The target is a TIGR02147 family protein from an unclassified Bdellovibrio.

Target sequence: MRQPDIFEFLNVHHFLQQMYAYRKFAEKNFSYQMWAEEMGIKDRSYLRQVVMGKRGVNAEMIERFLLNMKLNELEQQYFHILNEYSTTTTNELRDELGKKLIGLIKQKETL

Starting nanobody, numbered sequentially along the chain: DVQLVESGGGLVQPGGSLRLSCAASESYFKNYVAAWYRQGPGEQRELVAVIISPTVTSYADSVKGRFTISRDNAKNMVYLLMSNLRPEDTAVYYCNRYIRSPWGQGTQVTVSS

Backbone model:
Amino acid sequence: MRQPDIFEFLNVHHFLQQMYAYRKFAEKNFSYQMWAEEMGIKDRSYLRQVVMGKRGVNAEMIERFLLNMKLNELEQQYFHILNEYSTTTTNELRDELGKKLIGLIKQKETL
Amino acid sequence: DVQLVESGGGLVQPGGSLRLSCAASESYFKNYVAAWYRQGPGEQRELVAVIISPTVTSYADSVKGRFTISRDNAKNMVYLLMSNLRPEDTAVYYCNRYIRSPWGQGTQVTVSS
């Protein structure tokens, strides 16, 4: 199992679930408890709910995920847009956000 | 791992058209950015087209205006409609998530008179 690349994803919660699965595969004792501790989160049940899509990824959680996963600048931009893309219910806004996602993919390809 | 099966390749004359298909084994494939790549003889694999949604796509300059990528998430399919084909389009074509590996067998497209 390879480490997930955020640029391949169209749903932020799916990306987070694959990150958990990857770490579970790569680290014998990895758990939501460990992940919560790394992130400074006391309530591991809250973390699990966010990862599973039962709760949204608010601004505090974005910051904690970006620091924990050590995403570079372009990956961080993609994460922000992907989070909005995952939660929008209007087709017009989703298409606008999709254009931003594909723009970041194009930038990644030139780097 | 999702399995991807490419089909629709063949021998076509210059100026001709082909429609490539990609069937994904798993429904979660719709949650990924999808892409077509190609690899010509002795060349590195190159990105040809990327699709996020029916209206959000991107193409390599060499195929822009001639190729159209599409997807049908209900059928778990990705397509590449190739028009006005040229000999330099001769390659094995692969569909994938927007990352390399694992790759399917690909489908051979040969453009020759």

All structures and binding outcomes here are computed predictions, not laboratory measurements.

The first step puts arginine in place of the binder's Thr55, in CDR2, and is predicted to be tolerated, with no gain. Threonine hydrogen-bonds to target Asp95, whereas arginine only grazes it and forms no salt bridge. New packing between binder Val56 and Asp95 may compensate. Thr55 stays.

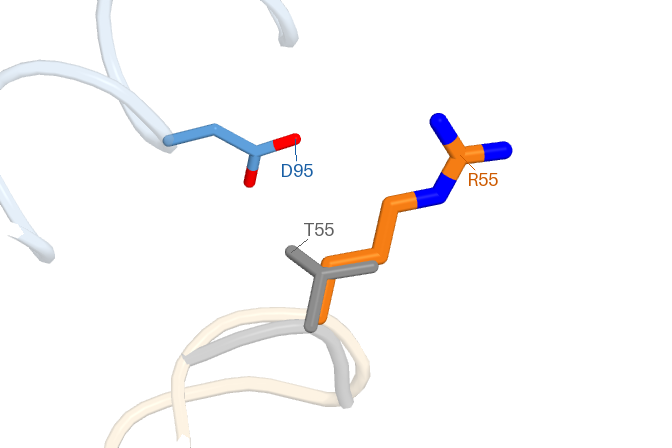
Arginine in place of Thr55 near target Asp95, with the old side chain gray, the new one orange and target residues blue. Each close-up shows one of several predicted models, with close polar atoms joined by dashes; only those that persist from model to model count as bonds in the text.

Glycine in place of Arg100, in CDR3, is predicted to bind better. Neither residue makes much contact with target Arg2, but the backbone of binder Ile99 gains a hydrogen bond to it. Removing a nearby positive charge, or freeing the loop, may allow this. The variant becomes the best design so far.

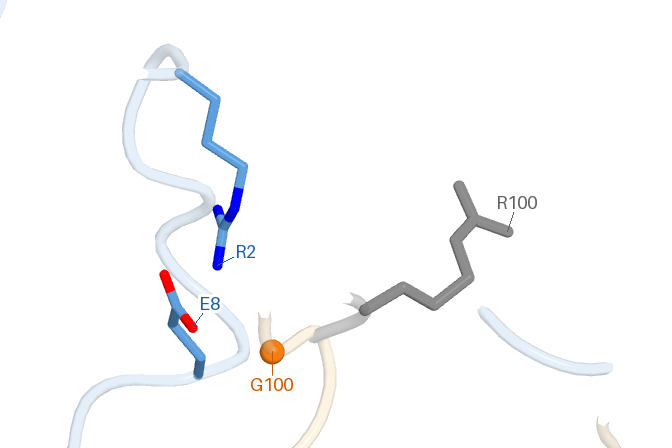
Glycine in place of Arg100, with target Arg2 and Glu8 and the old binder overlaid on the new pose.

Leucine in place of Thr57, in CDR2, is computed to be unfavorable. Both residues only brush target Ile102, so the cause seems indirect. Despite new contacts for binder Val56 and Ser58, Ser58 leaves Ile102, and binder Ile99 loses its hydrogen bond to target Arg2 and its packing on Asp5.

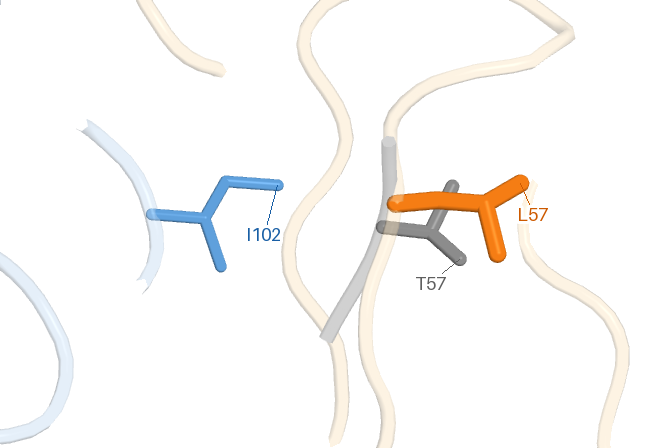
Leucine in place of Thr57, with target Ile102.

With leucine in place of Tyr32, in CDR1, the nanobody is predicted to bind worse. Tyrosine lies against target Glu8, Phe9 and His14, while leucine reaches only the last two. The broad aromatic ring probably covers this surface better.

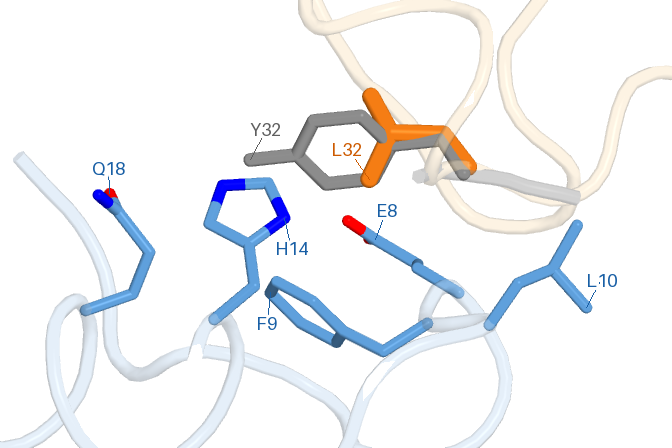
Leucine in place of Tyr32, with target Glu8, Phe9 and His14.

The next step combines isoleucine in place of Thr57 with phenylalanine in place of Ile99, and is predicted to be severely damaging. Position 57 still hardly meets the target. Phe99 keeps the backbone bond to target Arg2 and the packing on Glu8, but trades Asp5 and Phe7 for Lys108. The ring may fit poorly among these charged residues, though the two effects cannot be separated.

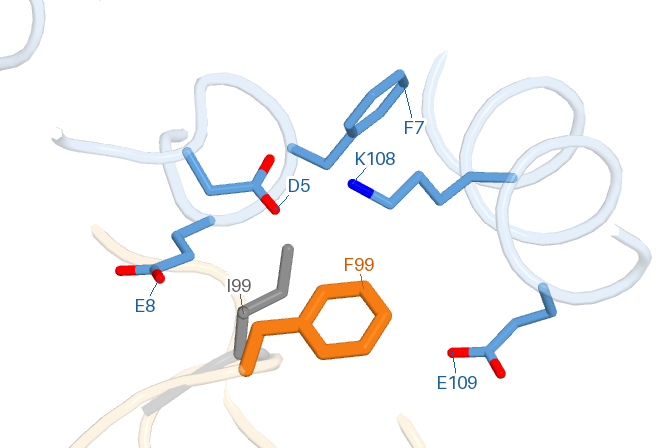
Phenylalanine in place of Ile99, with target Asp5, Phe7, Glu8 and Lys108.

Tryptophan in place of Tyr98, in CDR3, is expected to reduce affinity. It retains the packing on target Phe7, Ile105 and Glu109 and adds Glu8, but loses the hydrogen bond to Glu109. Binder Ile99 also comes away from target Asp5. Extra ring surface apparently does not make up for the tyrosine hydroxyl.

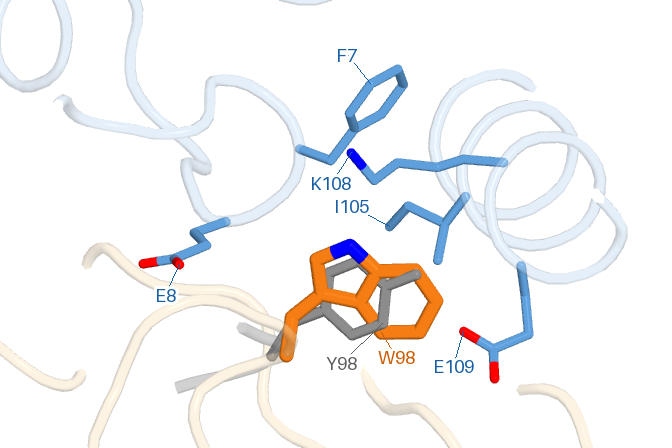
Tryptophan in place of Tyr98, with target Phe7, Glu8, Ile105 and Glu109.

Proline in place of Val33, in CDR1, is computed to be highly unfavorable, and no reliable complex emerges. Valine forms a main-chain hydrogen bond with target Glu8 and rests against Glu8, Leu10 and Ile105. Proline has no amide hydrogen and restricts the backbone, so it probably disrupts this pairing.

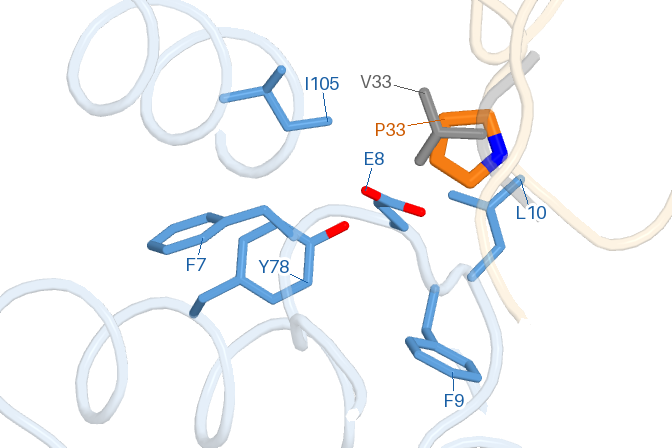
Proline in place of Val33, with target Glu8, Leu10 and Ile105.

Serine in place of Ile99, together with glutamate in place of Ser101, is predicted to be advantageous. Ser99 keeps the backbone bond to target Arg2 and exchanges packing on Asp5, Phe7 and Glu8 for a hydrogen bond to Asp5. Glu101 has little contact with Arg2, although its charge is complementary. Either change could be responsible, and both are carried forward.

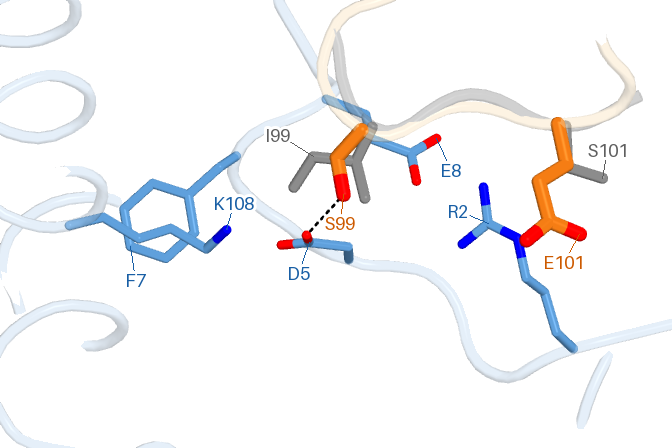
Serine in place of Ile99 and glutamate in place of Ser101, with target Arg2, Asp5 and Glu8.

Leucine in place of Val33, paired with aspartate in place of Arg97, is predicted to bind far worse. The complex is too uncertain to assign new contacts. Leucine may crowd the space valine fills beside target Leu10 and Ile105, while aspartate replaces the salt-bridge partner of target Glu8 with a like charge.

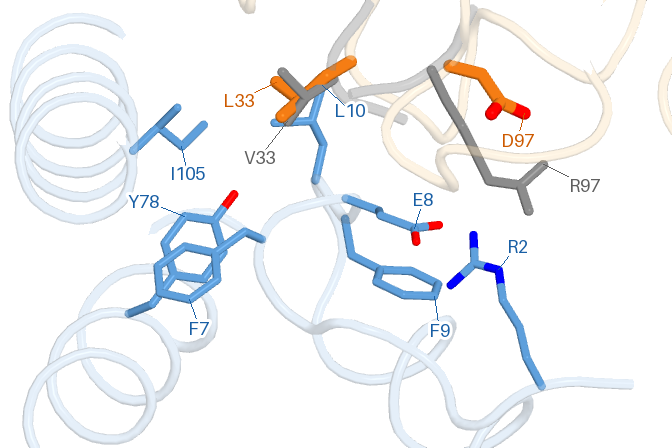
Leucine in place of Val33 and aspartate in place of Arg97, overlaid on the earlier pose, with target Glu8, Leu10 and Ile105.

Glycine in place of Asn31, in CDR1, is expected to enhance affinity. The main-chain hydrogen bond to target Leu10 persists. Binder Arg97 now packs on target Glu8 and no longer lies close to the like-charged Arg2, and binder Ser99 packs on target Asp5. Glycine's flexibility may let the loops settle more snugly. This is now the best design so far.

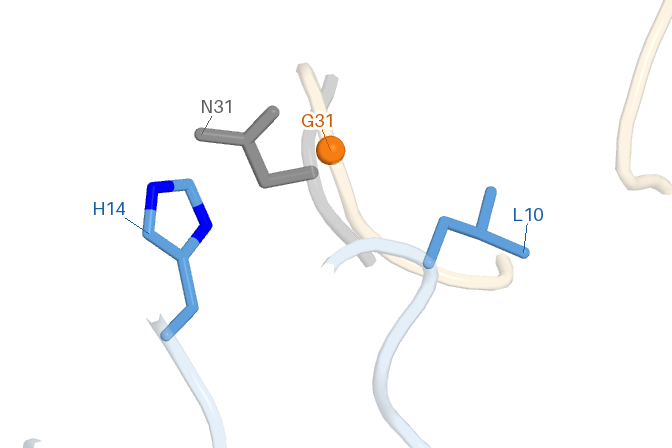
Glycine in place of Asn31, with target Leu10 and His14.

Tryptophan in place of Tyr98, tried in this new background, is markedly inferior by the score. Packing on target Phe7, Ile105 and Glu109 survives, but tyrosine's hydrogen bonds, now to both Lys108 and Glu109, disappear. Binder Ser58, Arg97 and Ser99 also lose packing, although Ser99 gains a bond to target Glu8. The hydroxyl again appears important.

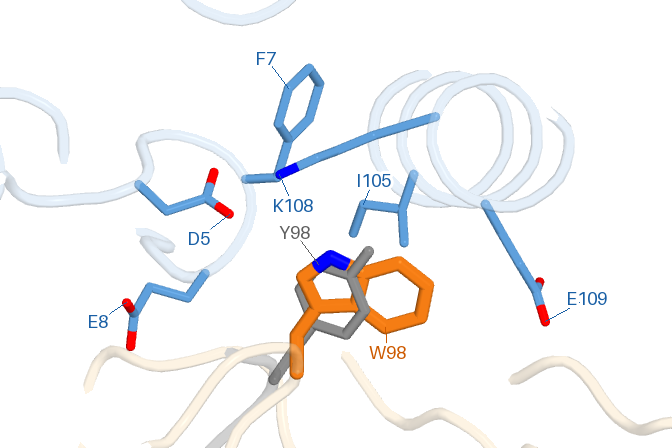
Tryptophan in place of Tyr98, with target Phe7, Ile105, Lys108 and Glu109.

Arginine in place of Ser99 is predicted to be damaging. It forms a salt bridge with target Asp5 but brings positive charge close to target Lys108, which loses its hydrogen bond to binder Tyr98. Binder Arg97 also sits less closely on target Glu8 and nears Arg2. These costs seem to outweigh the new ion pair.

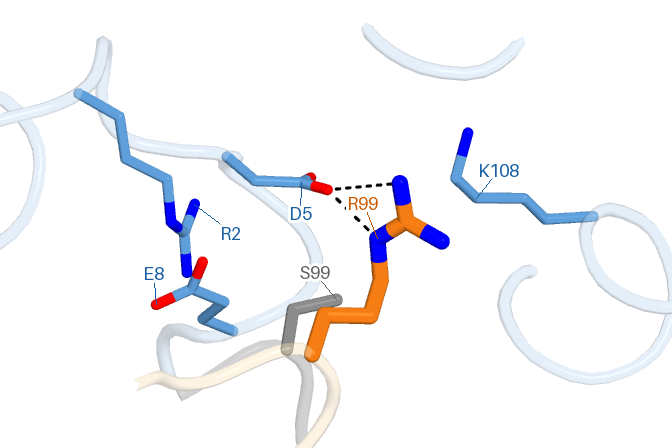
Arginine in place of Ser99, with target Arg2, Asp5, Glu8 and Lys108.

A variant with serine in place of Gly31 and isoleucine in place of Tyr32 is inferior by the score. Ser31 keeps the main-chain bond to target Leu10 and adds a hydrogen bond and packing with His14, but Ile32 gives up tyrosine's packing on Glu8 and Phe9. The CDR3 bonds to target Arg2 and Lys108 also go. Loss of the ring is a plausible cause, though it is not isolated here.

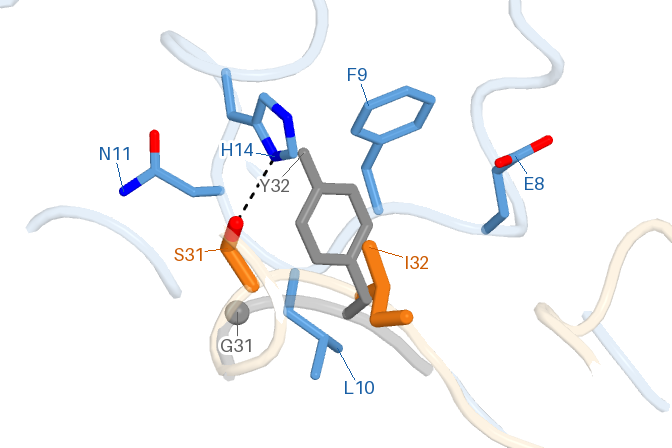
Serine in place of Gly31 and isoleucine in place of Tyr32, with target Glu8, Phe9, Leu10 and His14.

Serine in place of Arg97, in CDR3, is expected to reduce affinity sharply. The short, neutral side chain scarcely reaches target Glu8, so both the salt bridge and the packing vanish. Binder Tyr98 and Ser99 lose their bonds to target Lys108 and Arg2, respectively, suggesting that arginine helps position the whole loop.

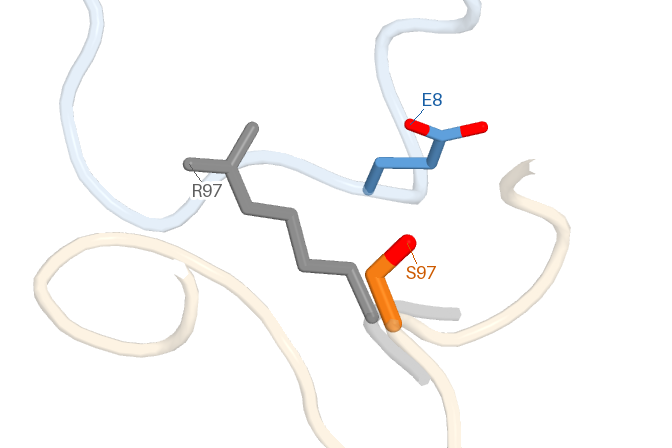
Serine in place of Arg97, with target Glu8.

Histidine in place of Tyr32, combined with tyrosine in place of Arg97, is computed to be strongly unfavorable. His32 packs on target Glu8 but misses Phe9, and Tyr97 makes only marginal contact with Glu8. The same two CDR3 hydrogen bonds are lost as with Ser97, so the missing arginine may explain much of the decline.

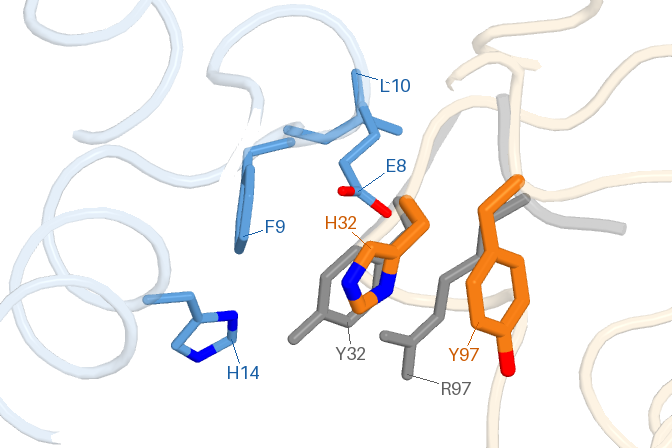
Histidine in place of Tyr32 and tyrosine in place of Arg97, with target Glu8 and Phe9.

Arginine in place of Glu101 leaves predicted binding about the same. In the best design so far, Glu101 forms a salt bridge with target Arg2, and the substitution turns this into a meeting of like charges. The contacts do not explain why this costs so little. Glu101 is retained.

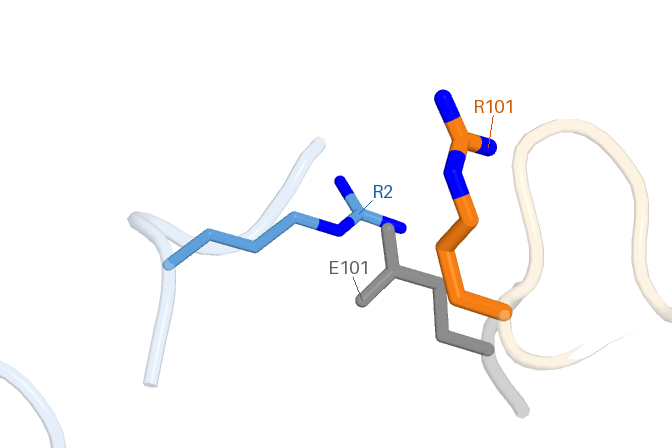
Arginine in place of Glu101, with target Arg2.

Isoleucine in place of Val56, in CDR2, is computed to be neutral. It keeps the packing on target Gly98, Lys99 and Ile102 and extends to Asp95, but binder Thr55 loses its hydrogen bond to that aspartate. The gain and loss may cancel, and valine stays.

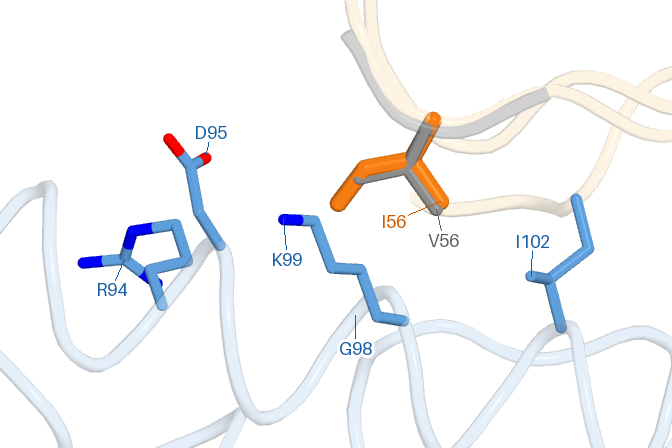
Isoleucine in place of Val56, with target Asp95, Gly98, Lys99 and Ile102.

With phenylalanine in place of Ile52, in CDR2, the design is predicted to bind much worse. The ring still contacts target Leu10, Leu101 and Ile102, but swaps Gly98 for Ile105, and binder Arg97 loses its salt bridge and packing with target Glu8. The ring is probably too bulky for this hydrophobic site and displaces the binder.

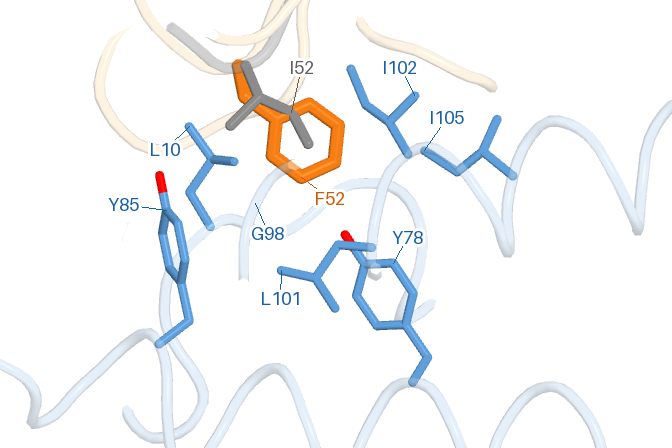
Phenylalanine in place of Ile52, with target Leu10, Gly98, Leu101, Ile102 and Ile105.

Serine in place of Thr57 is predicted to be tolerated, without improvement. Both small polar side chains only skim target Ile102, and no other contact changes. Threonine remains.

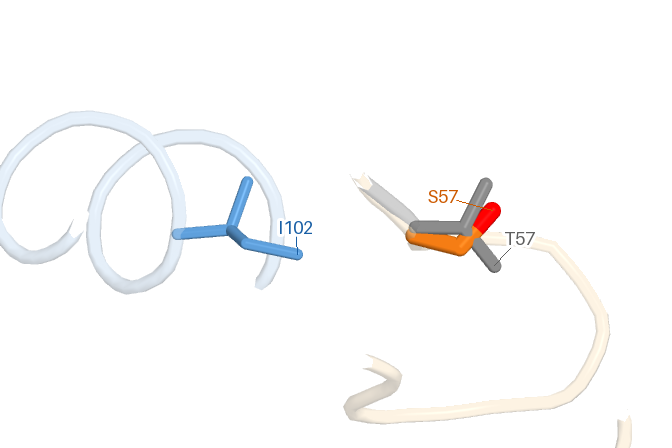
Serine in place of Thr57, with target Ile102.

The best design overall carries Gly31, Ser99, Gly100 and Glu101. It is predicted to bind far better than the starting nanobody, and its interface is modelled with confidence.

Final sequence: DVQLVESGGGLVQPGGSLRLSCAASESYFKGYVAAWYRQGPGEQRELVAVIISPTVTSYADSVKGRFTISRDNAKNMVYLLMSNLRPEDTAVYYCNRYSGEPWGQGTQVTVSS

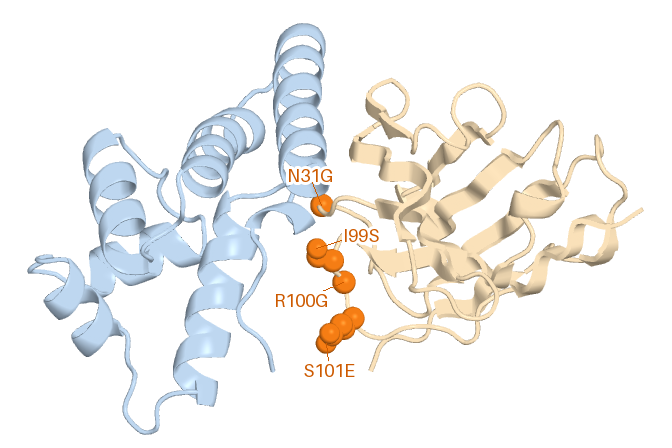
The final complex, with the target pale blue, the binder pale orange and side chains that differ from the start as orange spheres.

The predictions favor a binder that grips both the target's N-terminal segment and its C-terminal helix. In CDR1, Gly31 and Val33 pair their backbones with target Leu10 and Glu8, while the ring of Tyr32 covers Glu8 and Phe9. In CDR2, the aliphatic Ile52 fits between target Leu10 and the helix, and Val50 and valine or isoleucine at 56 pack on target Ile102. In CDR3, Arg97 supplies a long, positive partner for target Glu8, and Tyr98 provides both a ring for target Phe7 and Ile105 and hydrogen bonds to Lys108 and Glu109. A small polar residue at 99, beside target Asp5, and glycine at 100 appear to suit the rest of that loop.

Binder positions 55 and 101 accept arginine without benefit, and 57 accepts serine or threonine. The predictions argue against proline at 33, leucine at 32 or 57, phenylalanine at 52, tryptophan at 98, arginine at 99 or 100, and giving up Arg97.